Tuning a minibinder against an actinomycete protein

A tryptophan on one of the target's loops sat at the centre of this story's starting model, with binder methionines gathered against it. The target was an actinomycete protein containing a mycothiol-dependent maleylpyruvate isomerase metal-binding domain, and the binder was a helical miniprotein of 65 residues. All structures and binding outcomes here were computed, not measured.

Target: MEYEAYVLTVREETERFLEALGPVVPEAAVPTCEWTAADLLWHVAEVQHHWAAVVRGAHGEAVVAPERPSDPADLRTLVATAGTELATALADARPDDAAWSWHEDGGTVAWVARRQAHEALVHRVDAELTAGRAVTPPTVELAVDGVDEVLHVMLDGVPAWGTFTPDGVTVRLECSDVDAAWLLRLGRFTGTGPESGTAYDLDAAAVERIGAASVGAPDDPDAPDAPDPVEAVDPGTDPALVVRAPAWHLDLWLWGRGGPEGFEVSGPGGADLVERLRLLLADATQ

Starting binder: MRRMPLSMSRRAMLRMLENPEELHERQWRRVSARNGGYNEEDYEEFFEAFLDFLEELRDDFEDLR

That tryptophan was W102. The binder's first helix lay against it and reached toward the target's W161 and Y200, while its second helix ran past the target's H59 and W100. A script chose the substitutions, making each mutant from the best design so far, the incumbent.

Mutant 1. With E18G, the binder was predicted to bind far less avidly. In the first helix, E18 had packed against the target's W161, G193, S196 and Y200, and hydrogen-bonded to S196, Y200 and the backbone of E195. Glycine has no side chain to offer and tends to loosen helices, and the mutant could not be placed reliably on the target.

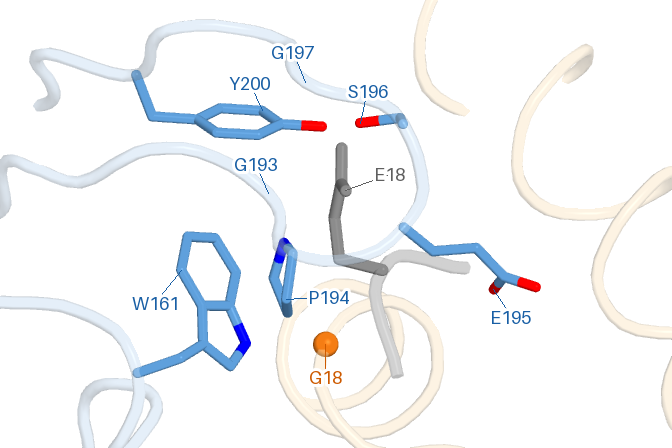
E18G near the target's W161, S196 and Y200, with the old side chain gray, the new one orange and target residues blue. Only one of the repeated predictions is pictured each time, with dashes for its possible hydrogen bonds; the text follows the consensus of the predictions, so the two can differ.

Mutant 2. According to the prediction, the E18I variant bound far worse than the incumbent. Isoleucine supplied a greasy surface for the target's aromatic rings but no side-chain hydrogen bonds. The binding mode was again uncertain, suggesting that packing alone could not replace the carboxylate.

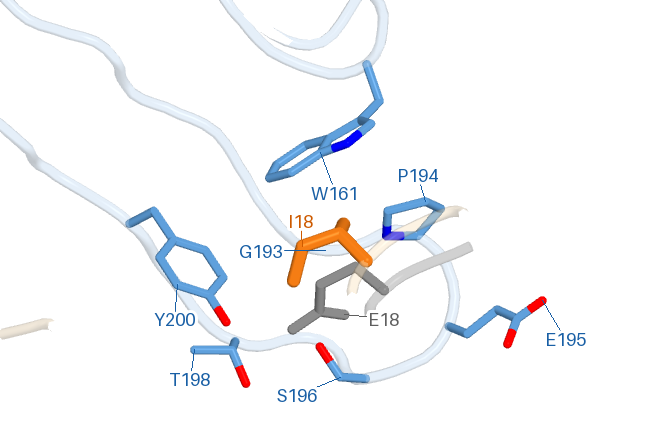
E18I beside the target's W161, E195, S196 and Y200.

Mutant 3. In the structural model, E18R sharply decreased binding, and no dependable pose emerged. Arginine is polar, but it is longer than glutamate, opposite in charge and a hydrogen-bond donor. The target's backbone amides and hydroxyls here probably needed an acceptor.

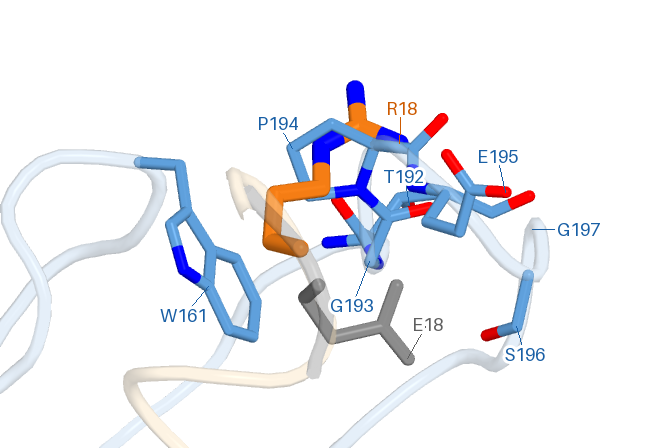
E18R, laid onto the earlier design's pose, near the target's W161, E195 and S196.

Mutant 4. With M4R and V31L together, predicted binding improved, and this mutant became the incumbent. In the binder's opening loop, M4 had touched the target's Q286, whereas arginine found no lasting partner. In the second helix, the longer L31 kept valine's contacts with the target's H59, A99 and W100 and added A98. The binder's Y38 also engaged H59, while its H24 let go of the target's E61. Fuller packing was a plausible cause, but neither substitution was tested alone.

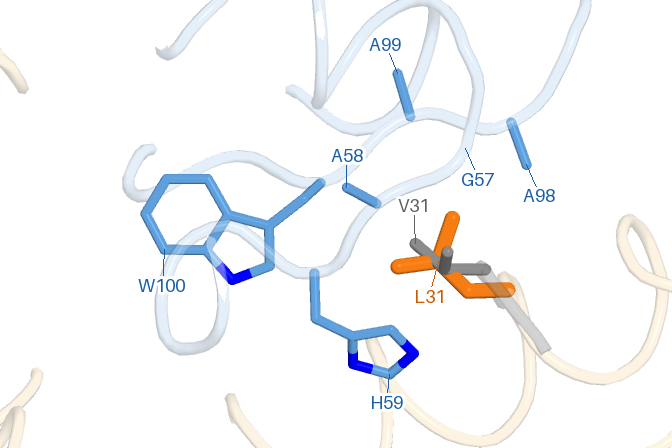
V31L among the target's H59, A98, A99 and W100.

Mutant 5. Against the new incumbent, E18F greatly lowered predicted affinity. A phenyl ring might in principle stack on the target's W161 or Y200, but the model settled on no convincing arrangement. Like the other replacements, it lacked the side-chain acceptors that seemed to anchor this spot.

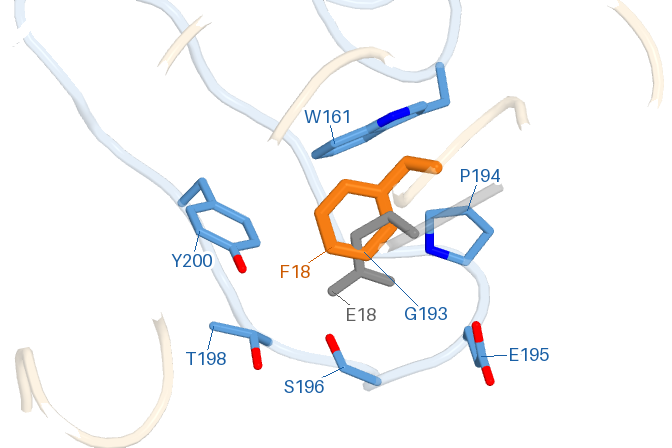
E18F near the target's W161, S196 and Y200.

Mutant 6. With L31F, the binder was expected to bind about as before, so leucine stayed. The ring kept the target's H59 but lost A98, A99 and W100, and the binder's Y38 also left H59. New contacts from the binder's R30 to the target's A99 and G106, and from R34 to G57, may have compensated.

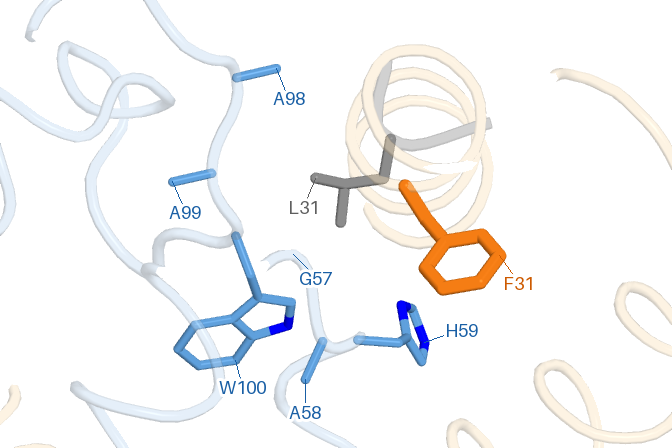
L31F with the target's H59, A98, A99 and W100.

Mutant 7. The prediction had the R15K variant binding better than the incumbent, which it replaced. In the first helix, lysine preserved arginine's salt bridge to the target's E104 and its packing on P159, and also touched V158, although the binder's L31 lost A98. The slimmer side chain may have fitted this nonpolar stretch better while delivering the same charge.

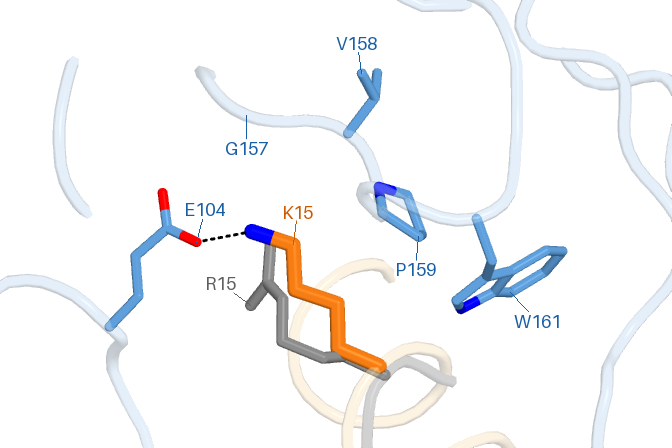
R15K beside the target's E104, V158 and P159.

Mutant 8. According to the model, P5L decreased binding drastically. In the opening loop, P5 had rested on E46, V47 and H50 of a target helix, and with leucine the binder's position became uncertain. Proline's ring restrains the backbone, so it probably held this loop in shape as well as packing.

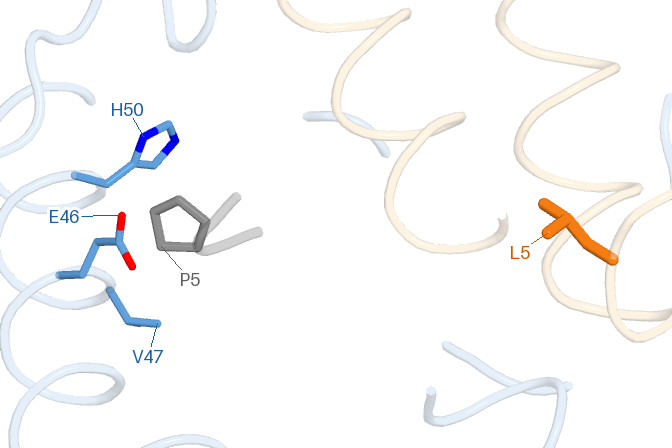
P5L, laid onto the earlier design's pose, by the target's E46, V47 and H50.

Mutant 9. With M16F, computed binding weakened greatly. The first helix's M16 had lain against the target's W102, but phenylalanine left it and only grazed W100. The binder's Y38 and A49 also lost the target's H59 and A62, respectively. Flexible methionine may have adapted to the tryptophan more easily than a rigid ring.

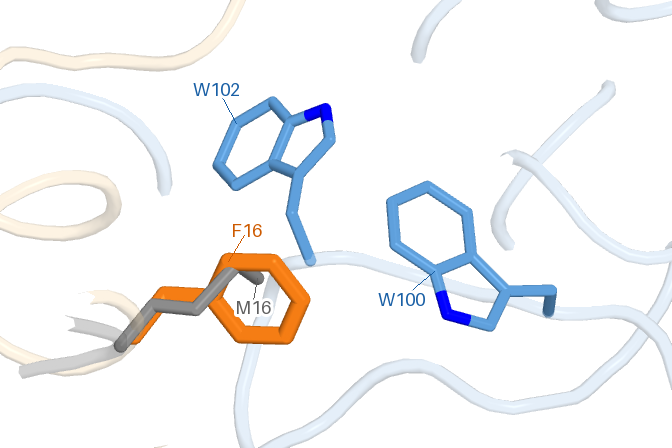
M16F near the target's W100 and W102.

Mutant 10. Relative to the incumbent, L17I raised predicted affinity and was carried forward. Both side chains, in the first helix, only brushed the target's E195. Elsewhere, the binder's W28 gained a hydrogen bond to the target's H59, while its P5 lost H50. Any effect was probably indirect, since the local contacts did not explain it.

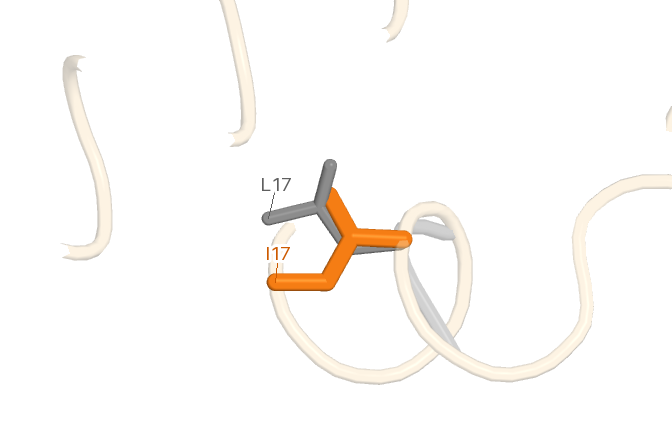
L17I, with no target residue close enough to be drawn.

Mutant 11. With S7K, the binder was predicted to bind less avidly. In the opening loop, S7 had hydrogen-bonded to the target's E119. Lysine formed no salt bridge there, reaching instead to the target's M154, W255 and the backbone of T285. The binder's L6 lost its backbone hydrogen bond to the target's W102, and W28 its bond to H59. A small hydroxyl apparently seated the loop better.

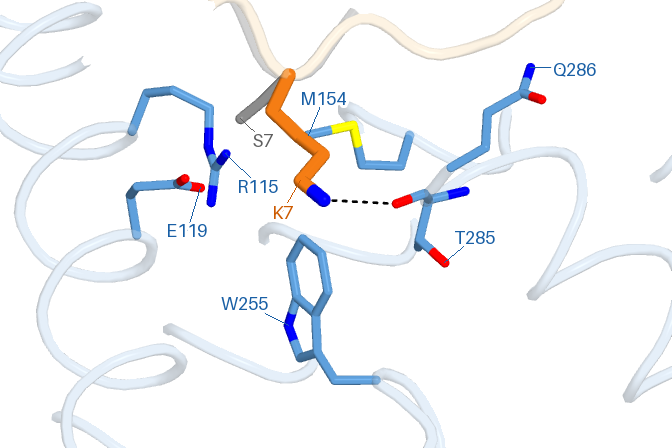
S7K among the target's E119, M154, W255 and T285.

Mutant 12. By the prediction, the W28F variant bound worse than the incumbent. In the second helix, W28 had both packed against and hydrogen-bonded to the target's H59. Phenylalanine, smaller and lacking the indole NH, hardly reached it. New packing elsewhere, including the binder's P5 on the target's H50, evidently did not make up the loss.

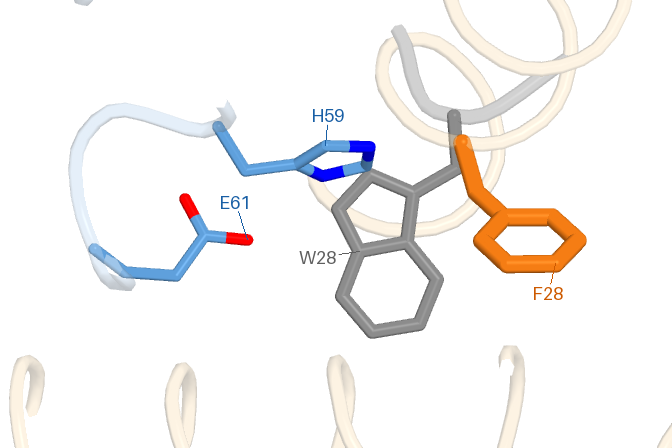
W28F beside the target's H59 and E61.

Mutant 13. In the model, S7K and M16F together decreased binding. K7 again gave up the target's E119 and lay against M154. This time F16 did pack on the target's W102, so the ring could fit there. The drop was milder than for M16F alone, though that mutant predated L17I, and the contributions could not be separated.

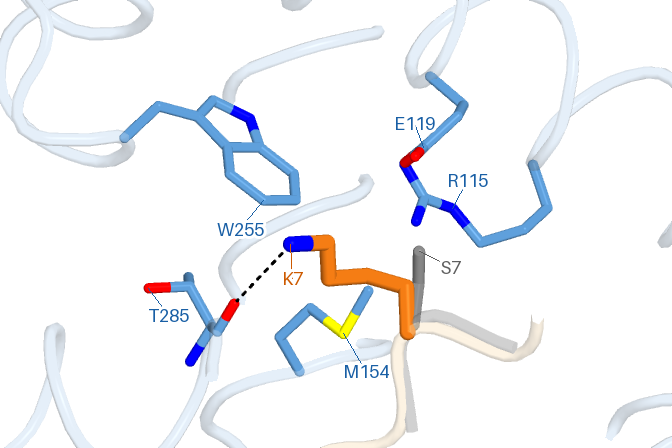
S7K in the double mutant, near the target's E119, M154 and W255.

Mutant 14. With N35L, predicted binding weakened severely. The second helix's N35 had hydrogen-bonded to the backbone of the target's G57, which leucine could only skim. The binder's W28 and Y38 also lost their hydrogen bonds to the target's H59, despite a new salt bridge from R34 to the target's D97. The asparagine probably helped align the helix along this loop.

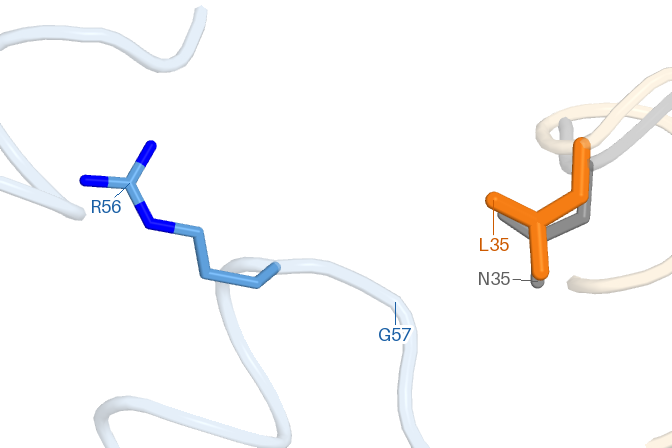
N35L next to the target's R56 and G57.

The best design overall was mutant 10, carrying M4R, V31L, R15K and L17I. It was predicted to bind far better than the start, with a confidently modelled interface.

Final binder: MRRRPLSMSRRAMLKMIENPEELHERQWRRLSARNGGYNEEDYEEFFEAFLDFLEELRDDFEDLR

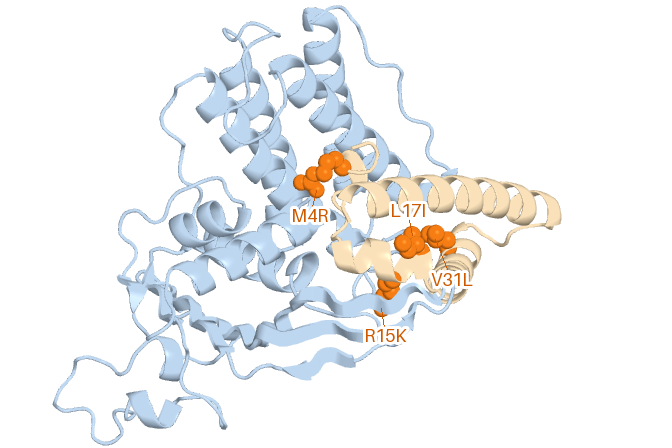
The final complex, with the target pale blue, the binder pale orange and side chains that differ from the start as orange spheres.

For this target, the predictions favored glutamate at binder position 18, hydrogen-bonding to the target's S196 and Y200; glycine, isoleucine, arginine and phenylalanine all fared far worse. The opening loop preferred proline at 5 against the target's helix and serine at 7 for E119. The first helix did best with lysine at 15 for the target's E104, methionine at 16 for W102 and, less explicably, isoleucine at 17. Along the target's G57 and H59, the models favored tryptophan at binder position 28 and asparagine at 35, with a hydrophobic residue at 31, where leucine and phenylalanine performed alike. Above all, they argued against trading a well-placed hydrogen bond for grease or extra length.